# Shaping a minibinder against a 10 kDa chaperonin

Our target was the 10 kDa chaperonin from Schumannella.

Target sequence: MRLIRLHDLLERDSVHPGAQGVQEGRLAETGTRTRLVRLEAGGSWSGAVEPGERLSIVVAGDVVAGPEGAEVAAGGAILWDAGEHAELRSVDGATIVVIASTDGEPLPIAAR

Starting binder: SAEEELEKLMEFMKNIYKDVMKELKESGEFSEEEIREIMRSLVKAFVALIEIFLEKNFKKELKKKS

The two are predicted to dock like this:
Amino acid sequence: MRLIRLHDLLERDSVHPGAQGVQEGRLAETGTRTRLVRLEAGGSWSGAVEPGERLSIVVAGDVVAGPEGAEVAAGGAILWDAGEHAELRSVDGATIVVIASTDGEPLPIAAR
Amino acid sequence: SAEEELEKLMEFMKNIYKDVMKELKESGEFSEEEIREIMRSLVKAFVALIEIFLEKNFKKELKKKS
Repeated sequence: MRLIRLHDLLERDSVHPGAQGVQEGRLAETGTRTRLVRLEAGGSWSGAVEPGERLSIVVAGDVVAGPEGAEVAAGGAILWDAGEHAELRSVDGATIVVIASTDGEPLPIAAR
Repeated sequence: SAEEELEKLMEFMKNIYKDVMKELKESGEFSEEEIREIMRSLVKAFVALIEIFLEKNFKKELKKKS
């Protein structure tokens, strides 16, 4: 996990596939997939372990990332390593953009 | 080269910008004002990514502006 000053999310039903054993015909239309997610106050998100990197960009509110409890506010982001367990919490709510590498290639960012 | 890596970062951010705008409009759940606020914050995040890139590749050559 690498902290970047970007903003954060909630997935209410953790429906983003790549969850264990649930592989809906994930079509490789691009090397990345982008989602918008809102966290309610007191909400949390725990992403399935993914084979590729994910970048969580916080666009409103504040979150606490990972087990070490790093705070990330609007304008911040978290880079999750391939195979890492992504975990976010928000006390007051947040809105996040999640970009996932779907082809196993590193995201084209130097923040590693 | 650092210039090539920056171009890749810029293209990545541009694609994200387009994807997010498309998702916001197609969902029908966001007002134009909400979309503007979200996109503004996304651009702030992009600036932070660029700052980190510059710090790693051109450390100390850019005068810190406090």

Every structure and binding effect here was computed rather than measured, and any of them could be mistaken.

## Step 1

We begin with three binder substitutions: L to F at position 24 in helix 1, F to I at position 30 in the loop, and E to N at position 51 in helix 2. They came out behind in the prediction, leaving the starting design as the incumbent. Neither version could be placed reliably on the target, so contacts offered no explanation.

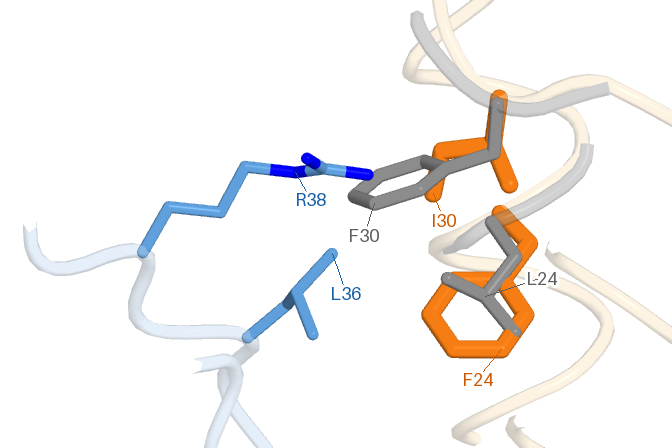
Binder positions 24 (L to F) and 30 (F to I) overlaid near target L36 and R38, with old side chains gray, new ones orange and target residues blue. These views use one predicted model apiece and draw its polar contacts as dashes; only those that persist from model to model count as bonds in the text.

## Step 2

Next came N to K at position 15, A to V at position 45 and A to Q at position 48. Predicted affinity was far higher, and all three were carried forward.

Now we had a credible complex. On helix 1, K15 hydrogen-bonded to target T32. On helix 2, V45 settled against target I57, G75 and G76, while Q48 hydrogen-bonded to the backbone of G75. Valine plausibly filled this shallow, nonpolar patch better than alanine, but the credit belonged to the trio.

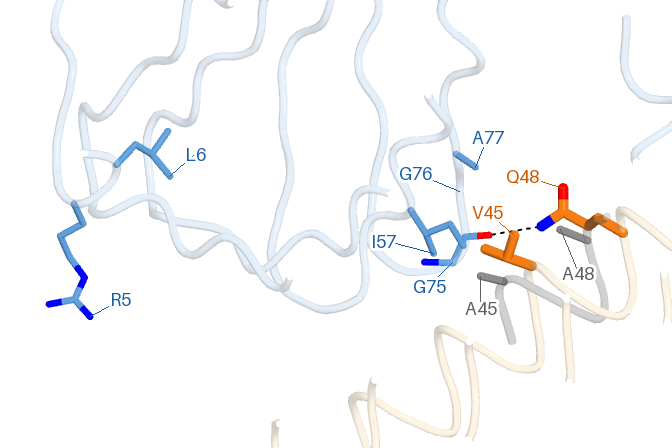
A to V at binder position 45 and A to Q at 48, near target I57, G75 and G76.

## Step 3

Changing F to V at position 12, E to V at position 23 and E to I at position 37 was predicted to diminish binding sharply, and we kept the incumbent.

The variant had no dependable placement. Both glutamates had only grazed the target, E23 at its L36 and E37 at its V59. But look at binder F12: its ring had nestled among target T32, L55, I99, L107, P108 and I109. Shrinking it was the likeliest cause, though not an isolated one.

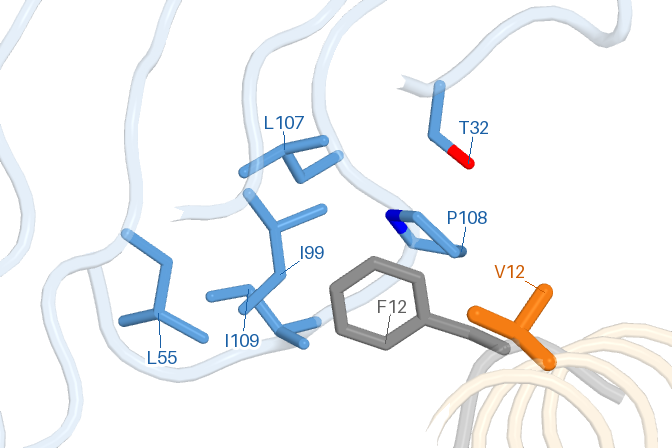
F to V at binder position 12, overlaid among target T32, L55, I99 and L107 to I109.

## Step 4

With F to Y at position 30 and I to E at position 52, the design came out ahead in the prediction and became the incumbent.

Binder F30 had rested on target L36, whereas Y30 brushed both L36 and R38. Binder I52 had leaned on target A110 and A111, whereas E52 only skimmed those and I4. The binder shifted, and its Q48 lost its hydrogen bond. These lighter contacts did not explain the gain, although more polar groups may have suited the interface's rim.

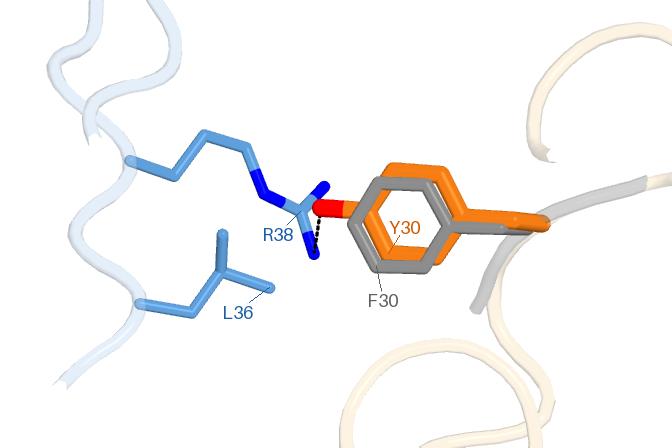
F to Y at binder position 30, overlaid beside target L36 and R38.

## Step 5

Then we had E to Y at position 7 and V to I at position 20. Predicted affinity was much lower, so neither stayed.

Position 7 made no lasting contact either way. Binder V20 had sat on target V97, and I20 reached T34 as well. The binder moved, bringing its E23 against target L36 but breaking the hydrogen bonds from its K15 to the target's T32 backbone and from its D19 to target T34. One extra carbon may have crowded helix 1.

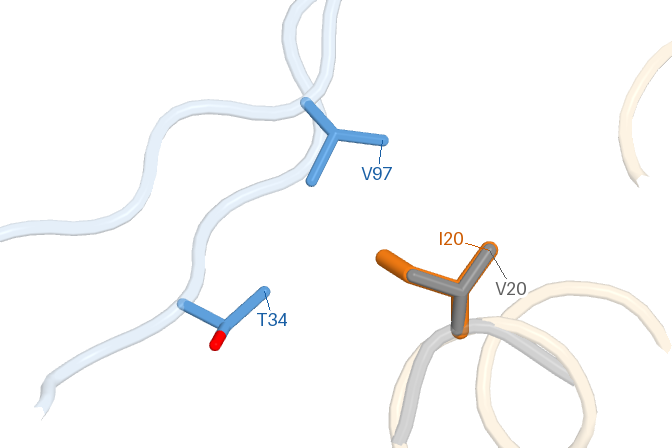
V to I at binder position 20, overlaid near target T34 and V97.

## Step 6

A single substitution, K to Y at position 8, fell far behind in the prediction and was dropped. Binder K8 had just grazed target P108, yet with tyrosine no reliable complex emerged. So faint a contact hardly explained this; perhaps a rigid ring could not fit where a flexible chain had.

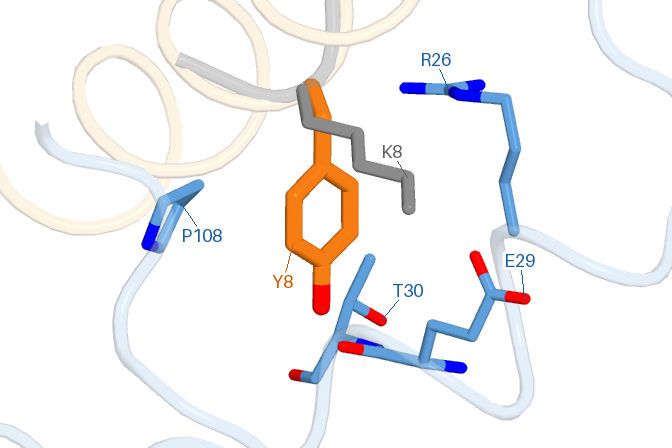
K to Y at binder position 8, overlaid near target R26, T30 and P108.

## Step 7

Together, S to Y at position 1, L to A at position 24 and E to V at position 52 were predicted to diminish binding. The incumbent stood.

Position 1 stayed clear of the target, and V52, like E52, only brushed it around A110 and A111. Binder L24 had pressed against target L36, which alanine scarcely reached, a plausible cost. As the binder shifted, its E23 gained contact with target R35 and L36, while its V45 left target G76.

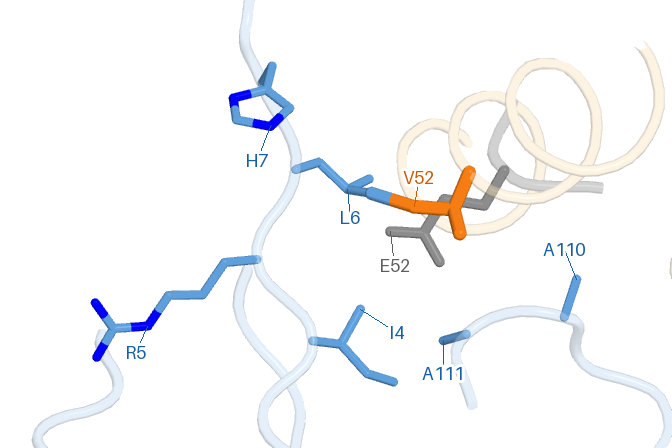
E to V at binder position 52, near target L6, A110 and A111.

## Step 8

Consider I to S at position 16, L to F at position 42 and E to D at position 52. This set came out well behind in the prediction and was discarded.

Small, polar serine gave up most of binder I16's hydrophobic contact with target I99, and the shorter D52 lost touch with the target. F42 added target V97 to the I57 that leucine had covered, and binder F46 also met I57. But the shifted binder lost its D19 hydrogen bond to target T34 and its K56 contact with target A110. Any of the three could have contributed.

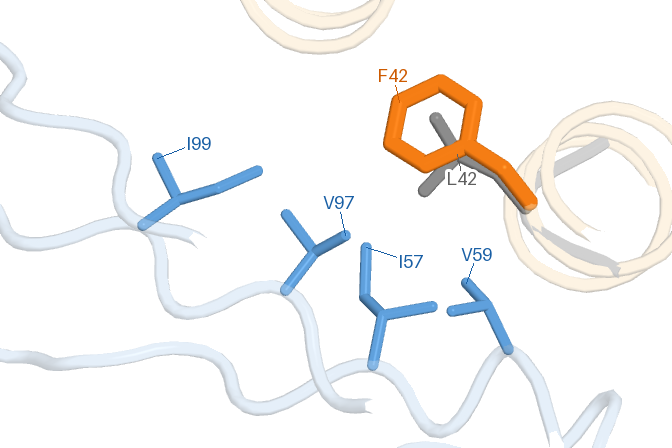
L to F at binder position 42, overlaid near target I57, V59 and V97.

## Step 9

For S to Y at position 1 with L to E at position 6, predicted affinity was lower, and the incumbent remained. Neither position held a steady target contact before or after. The binder shifted and its E23 settled onto target L36, which left the decline unexplained.

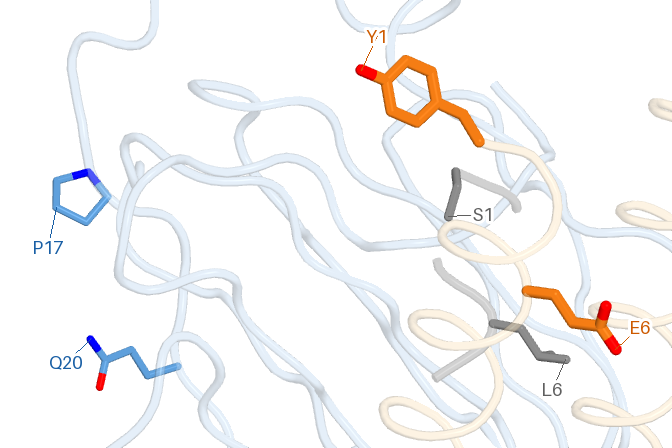
S to Y at binder position 1 and L to E at 6, with target P17 and Q20.

## Step 10

On its own, K to Y at position 15 was predicted to diminish binding greatly, so lysine stayed. Binder K15 had hydrogen-bonded to the backbone of target T32, and with tyrosine the placement became unreliable. A flexible chain ending in an amine presumably reached that strand in a way the stiff ring could not.

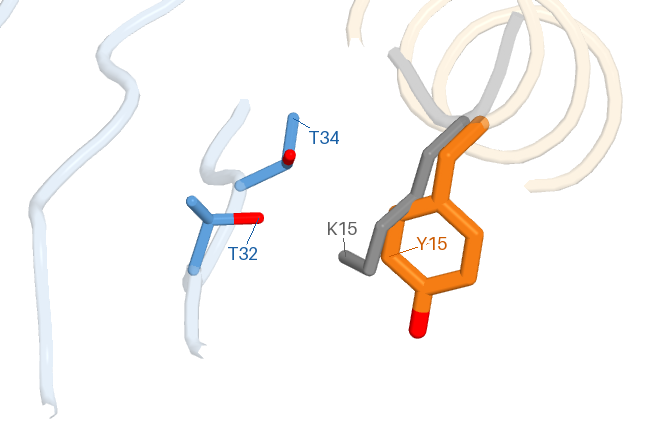
K to Y at binder position 15, overlaid beside target T32 and T34.

## Step 11

We return to the binder's phenylalanine, with F to I at position 12 alone. Predicted affinity was far lower, and the incumbent held. F12 had bridged the target's strands, at T32, L55 and I99, and its loop from L107 to I109; isoleucine yielded no trustworthy complex. Being hydrophobic was apparently not enough without the ring's size and shape.

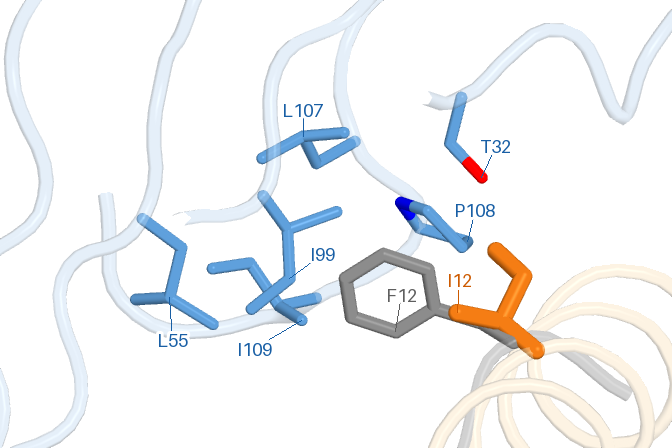
F to I at binder position 12, overlaid among target T32, L55, I99 and L107 to I109.

## Step 12

The substitution S to T at position 41, on helix 2, was predicted to boost binding and gave us a new incumbent.

Binder S41 had touched target V59 and hydrogen-bonded to its backbone. T41 lost that bond but lay against both V59 and A74, while the binder shifted and its V45 left target G76. Notice the trade: the added methyl group's nonpolar contact seemed to be worth more than the hydrogen bond.

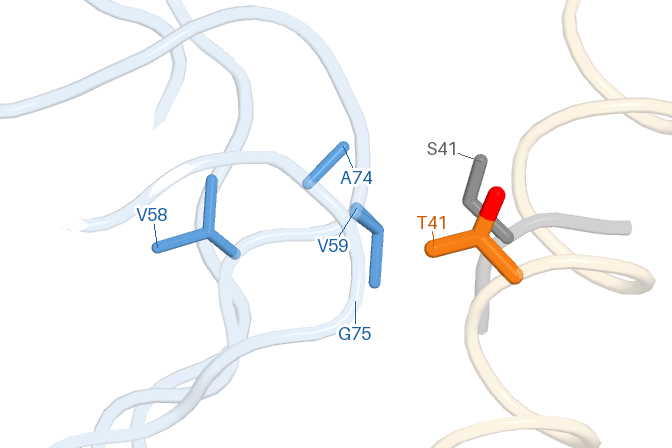
S to T at binder position 41, near target V59 and A74.

## Step 13

In the binder's loop, E to S at position 29 and Y to W at position 30 left predicted affinity about level, and neither was adopted. Position 29 skimmed target R38 either way. Y30 by now sat firmly on target L36 and R38, and W30 extended that contact to T95. The larger ring seemed tolerated, without evident benefit.

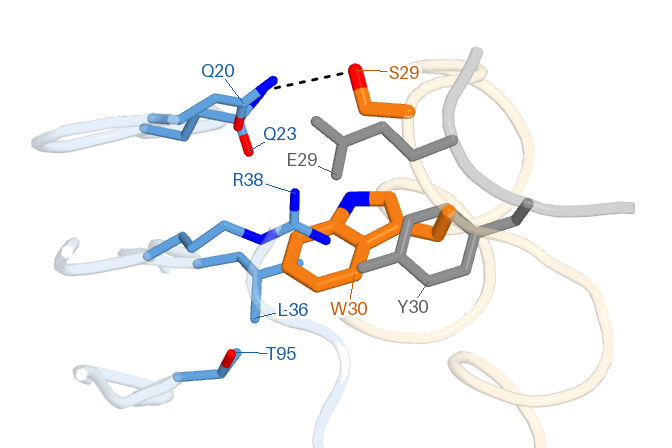
E to S at binder position 29 and Y to W at 30, near target L36, R38 and T95.

## Step 14

V to E at position 47 and E to K at position 51 finished roughly even in the prediction, so the incumbent continued. The binder moved, but neither helix 2 position engaged the target before or after, which probably explained why the altered charges mattered little.

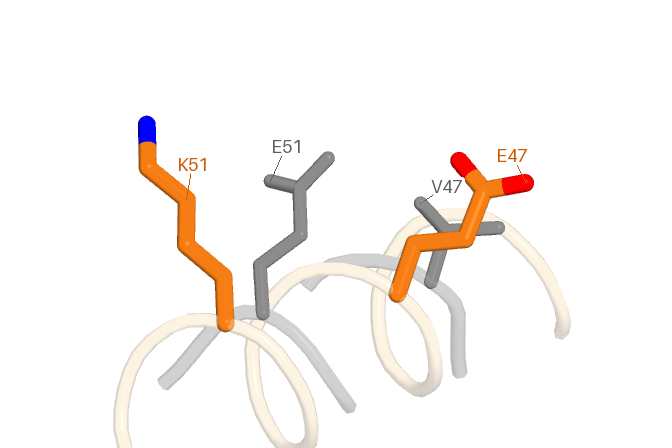
V to E at binder position 47 and E to K at 51, with no target residue close enough to draw.

## Step 15

Now take F to Y at position 12, K to R at position 22 and L to M at position 24. The design came out far behind in the prediction and was set aside.

Position 22 stayed out of contact, and M24 kept leucine's contact with target L36. Y12, however, retained only target P108 and I109. Binder L9 gained contact with target I109, but binder K15 lost its bond to the target's T32 backbone, and binder D19 came off target T34 altogether. I suspect the hydroxyl fitted poorly in that largely nonpolar pocket and displaced helix 1, though it was not tested alone.

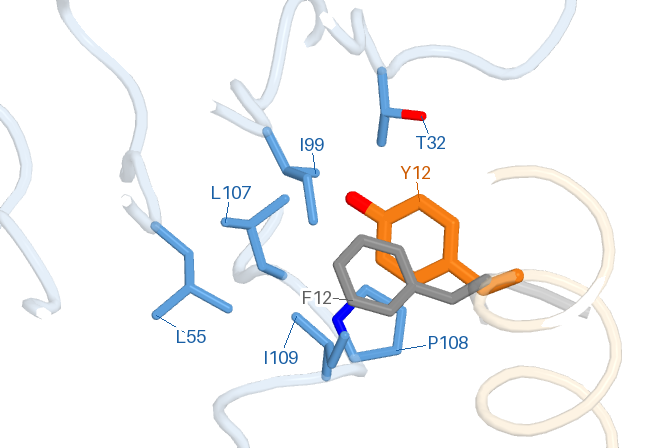
F to Y at binder position 12, among target T32, L55, I99 and L107 to I109.

## Step 16

Predicted affinity hardly moved with K to N at position 18, Q to G at position 48 and E to K at position 51, and we kept the incumbent. Positions 18 and 51 had no stable contacts in either form. Glycine removed binder Q48's faint touch on target G75, suggesting that glutamine contributed little by this stage.

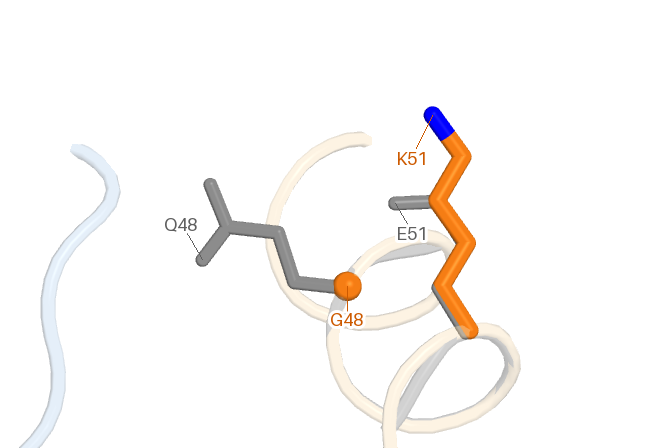
Q to G at binder position 48 and E to K at 51, overlaid with no target residue close enough to draw.

## Step 17

I to M at position 38 was predicted to leave binding much as it was, and isoleucine stayed. Binder I38 had rested on target V59, and the longer methionine also reached A60 and T95. Meanwhile, the shifted binder lost its D19 hydrogen bond to target T34 and its Y30 contact with target L36. Gains and losses may have cancelled.

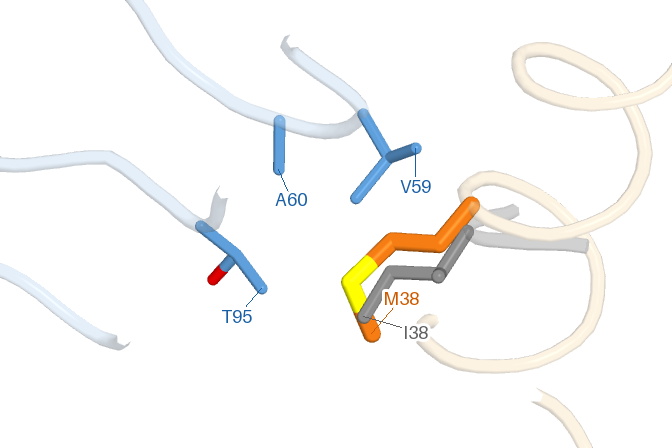
I to M at binder position 38, near target V59, A60 and T95.

## Step 18

Taken alone, V to E at position 47 roughly tied with the incumbent in the prediction and was not kept. Neither side chain engaged the target, consistent with an exposed position that could accept a charge.

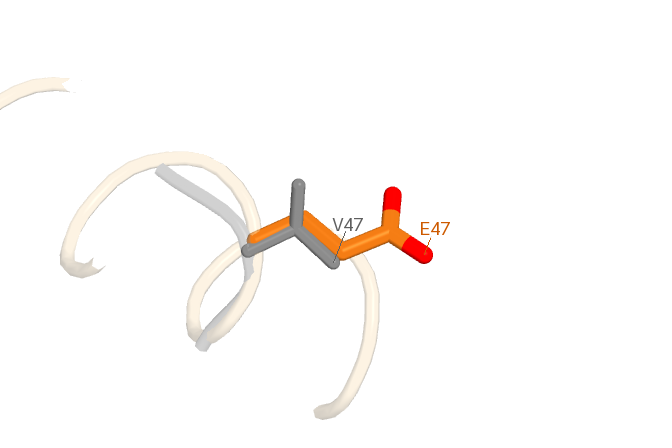
V to E at binder position 47, with no target residue close enough to draw.

## Step 19

With E to S at position 23 and Y to H at position 30, predicted affinity was lower, and the incumbent stayed. Binder E23 had lain against target L36, and binder Y30 against L36 and R38. Both smaller replacements merely brushed L36 in the shifted complex, so thinner coverage of that strand was a likely cost.

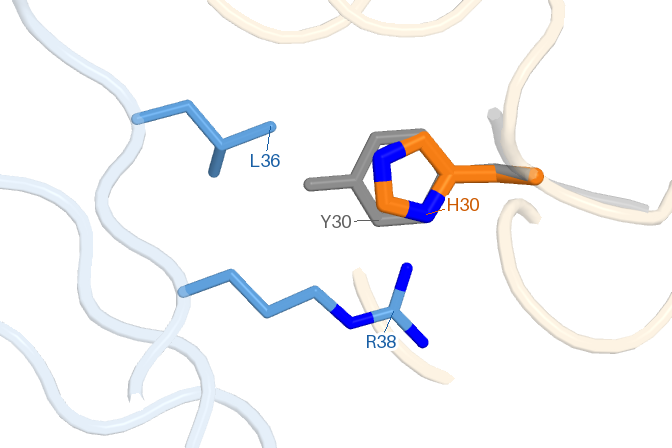
Y to H at binder position 30, overlaid near target L36 and R38.

## What this target wanted

The best design was the incumbent from step 12, carrying K15, Y30, T41, V45, Q48 and E52. It had a confidently modelled interface and far higher predicted affinity than the start.

Final binder: SAEEELEKLMEFMKKIYKDVMKELKESGEYSEEEIREIMRTLVKVFVQLIEEFLEKNFKKELKKKS

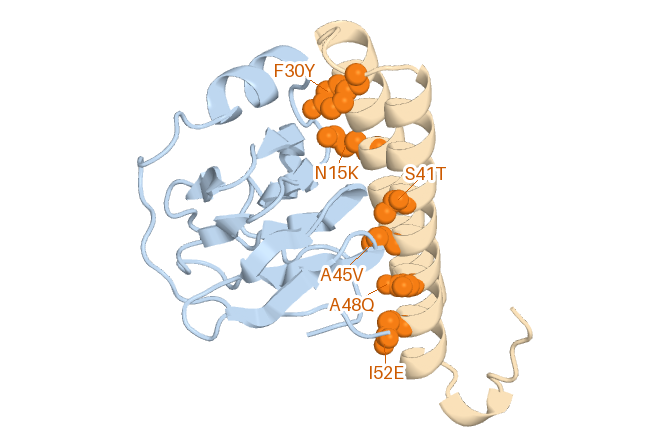
The final complex, with the target pale blue, the binder pale orange and side chains that differ from the start as orange spheres.

So what should we take away? On binder helix 1, the predictions favored phenylalanine at position 12, between the target's strands and its loop from L107 to I109. They also favored flexible lysines at 8 and 15, meeting target P108 and T32, with binder D19 hydrogen-bonding to target T34. Aliphatic binder residues I16, V20 and L24 covered target I99, V97 and L36, respectively.

In the binder's loop, a large aromatic at 30 suited target L36 and R38, while nearby binder E34 formed a salt bridge with R38. On helix 2, the favored design laid modest, mostly nonpolar side chains, I38, T41, L42 and V45, over target I57, V59, A74 and G75. Binder L49 and K56 met target I109 and A110, and binder positions 47 and 51 tolerated different charges.

The predictions argued against replacing binder F12 or putting tyrosine at 8 or 15. Less firmly, since these substitutions came in groups, they argued against enlarging position 20 or shrinking 16, 23, 24 or 30. Above all, they favored a close fit, because reaching more target residues did not by itself raise predicted affinity.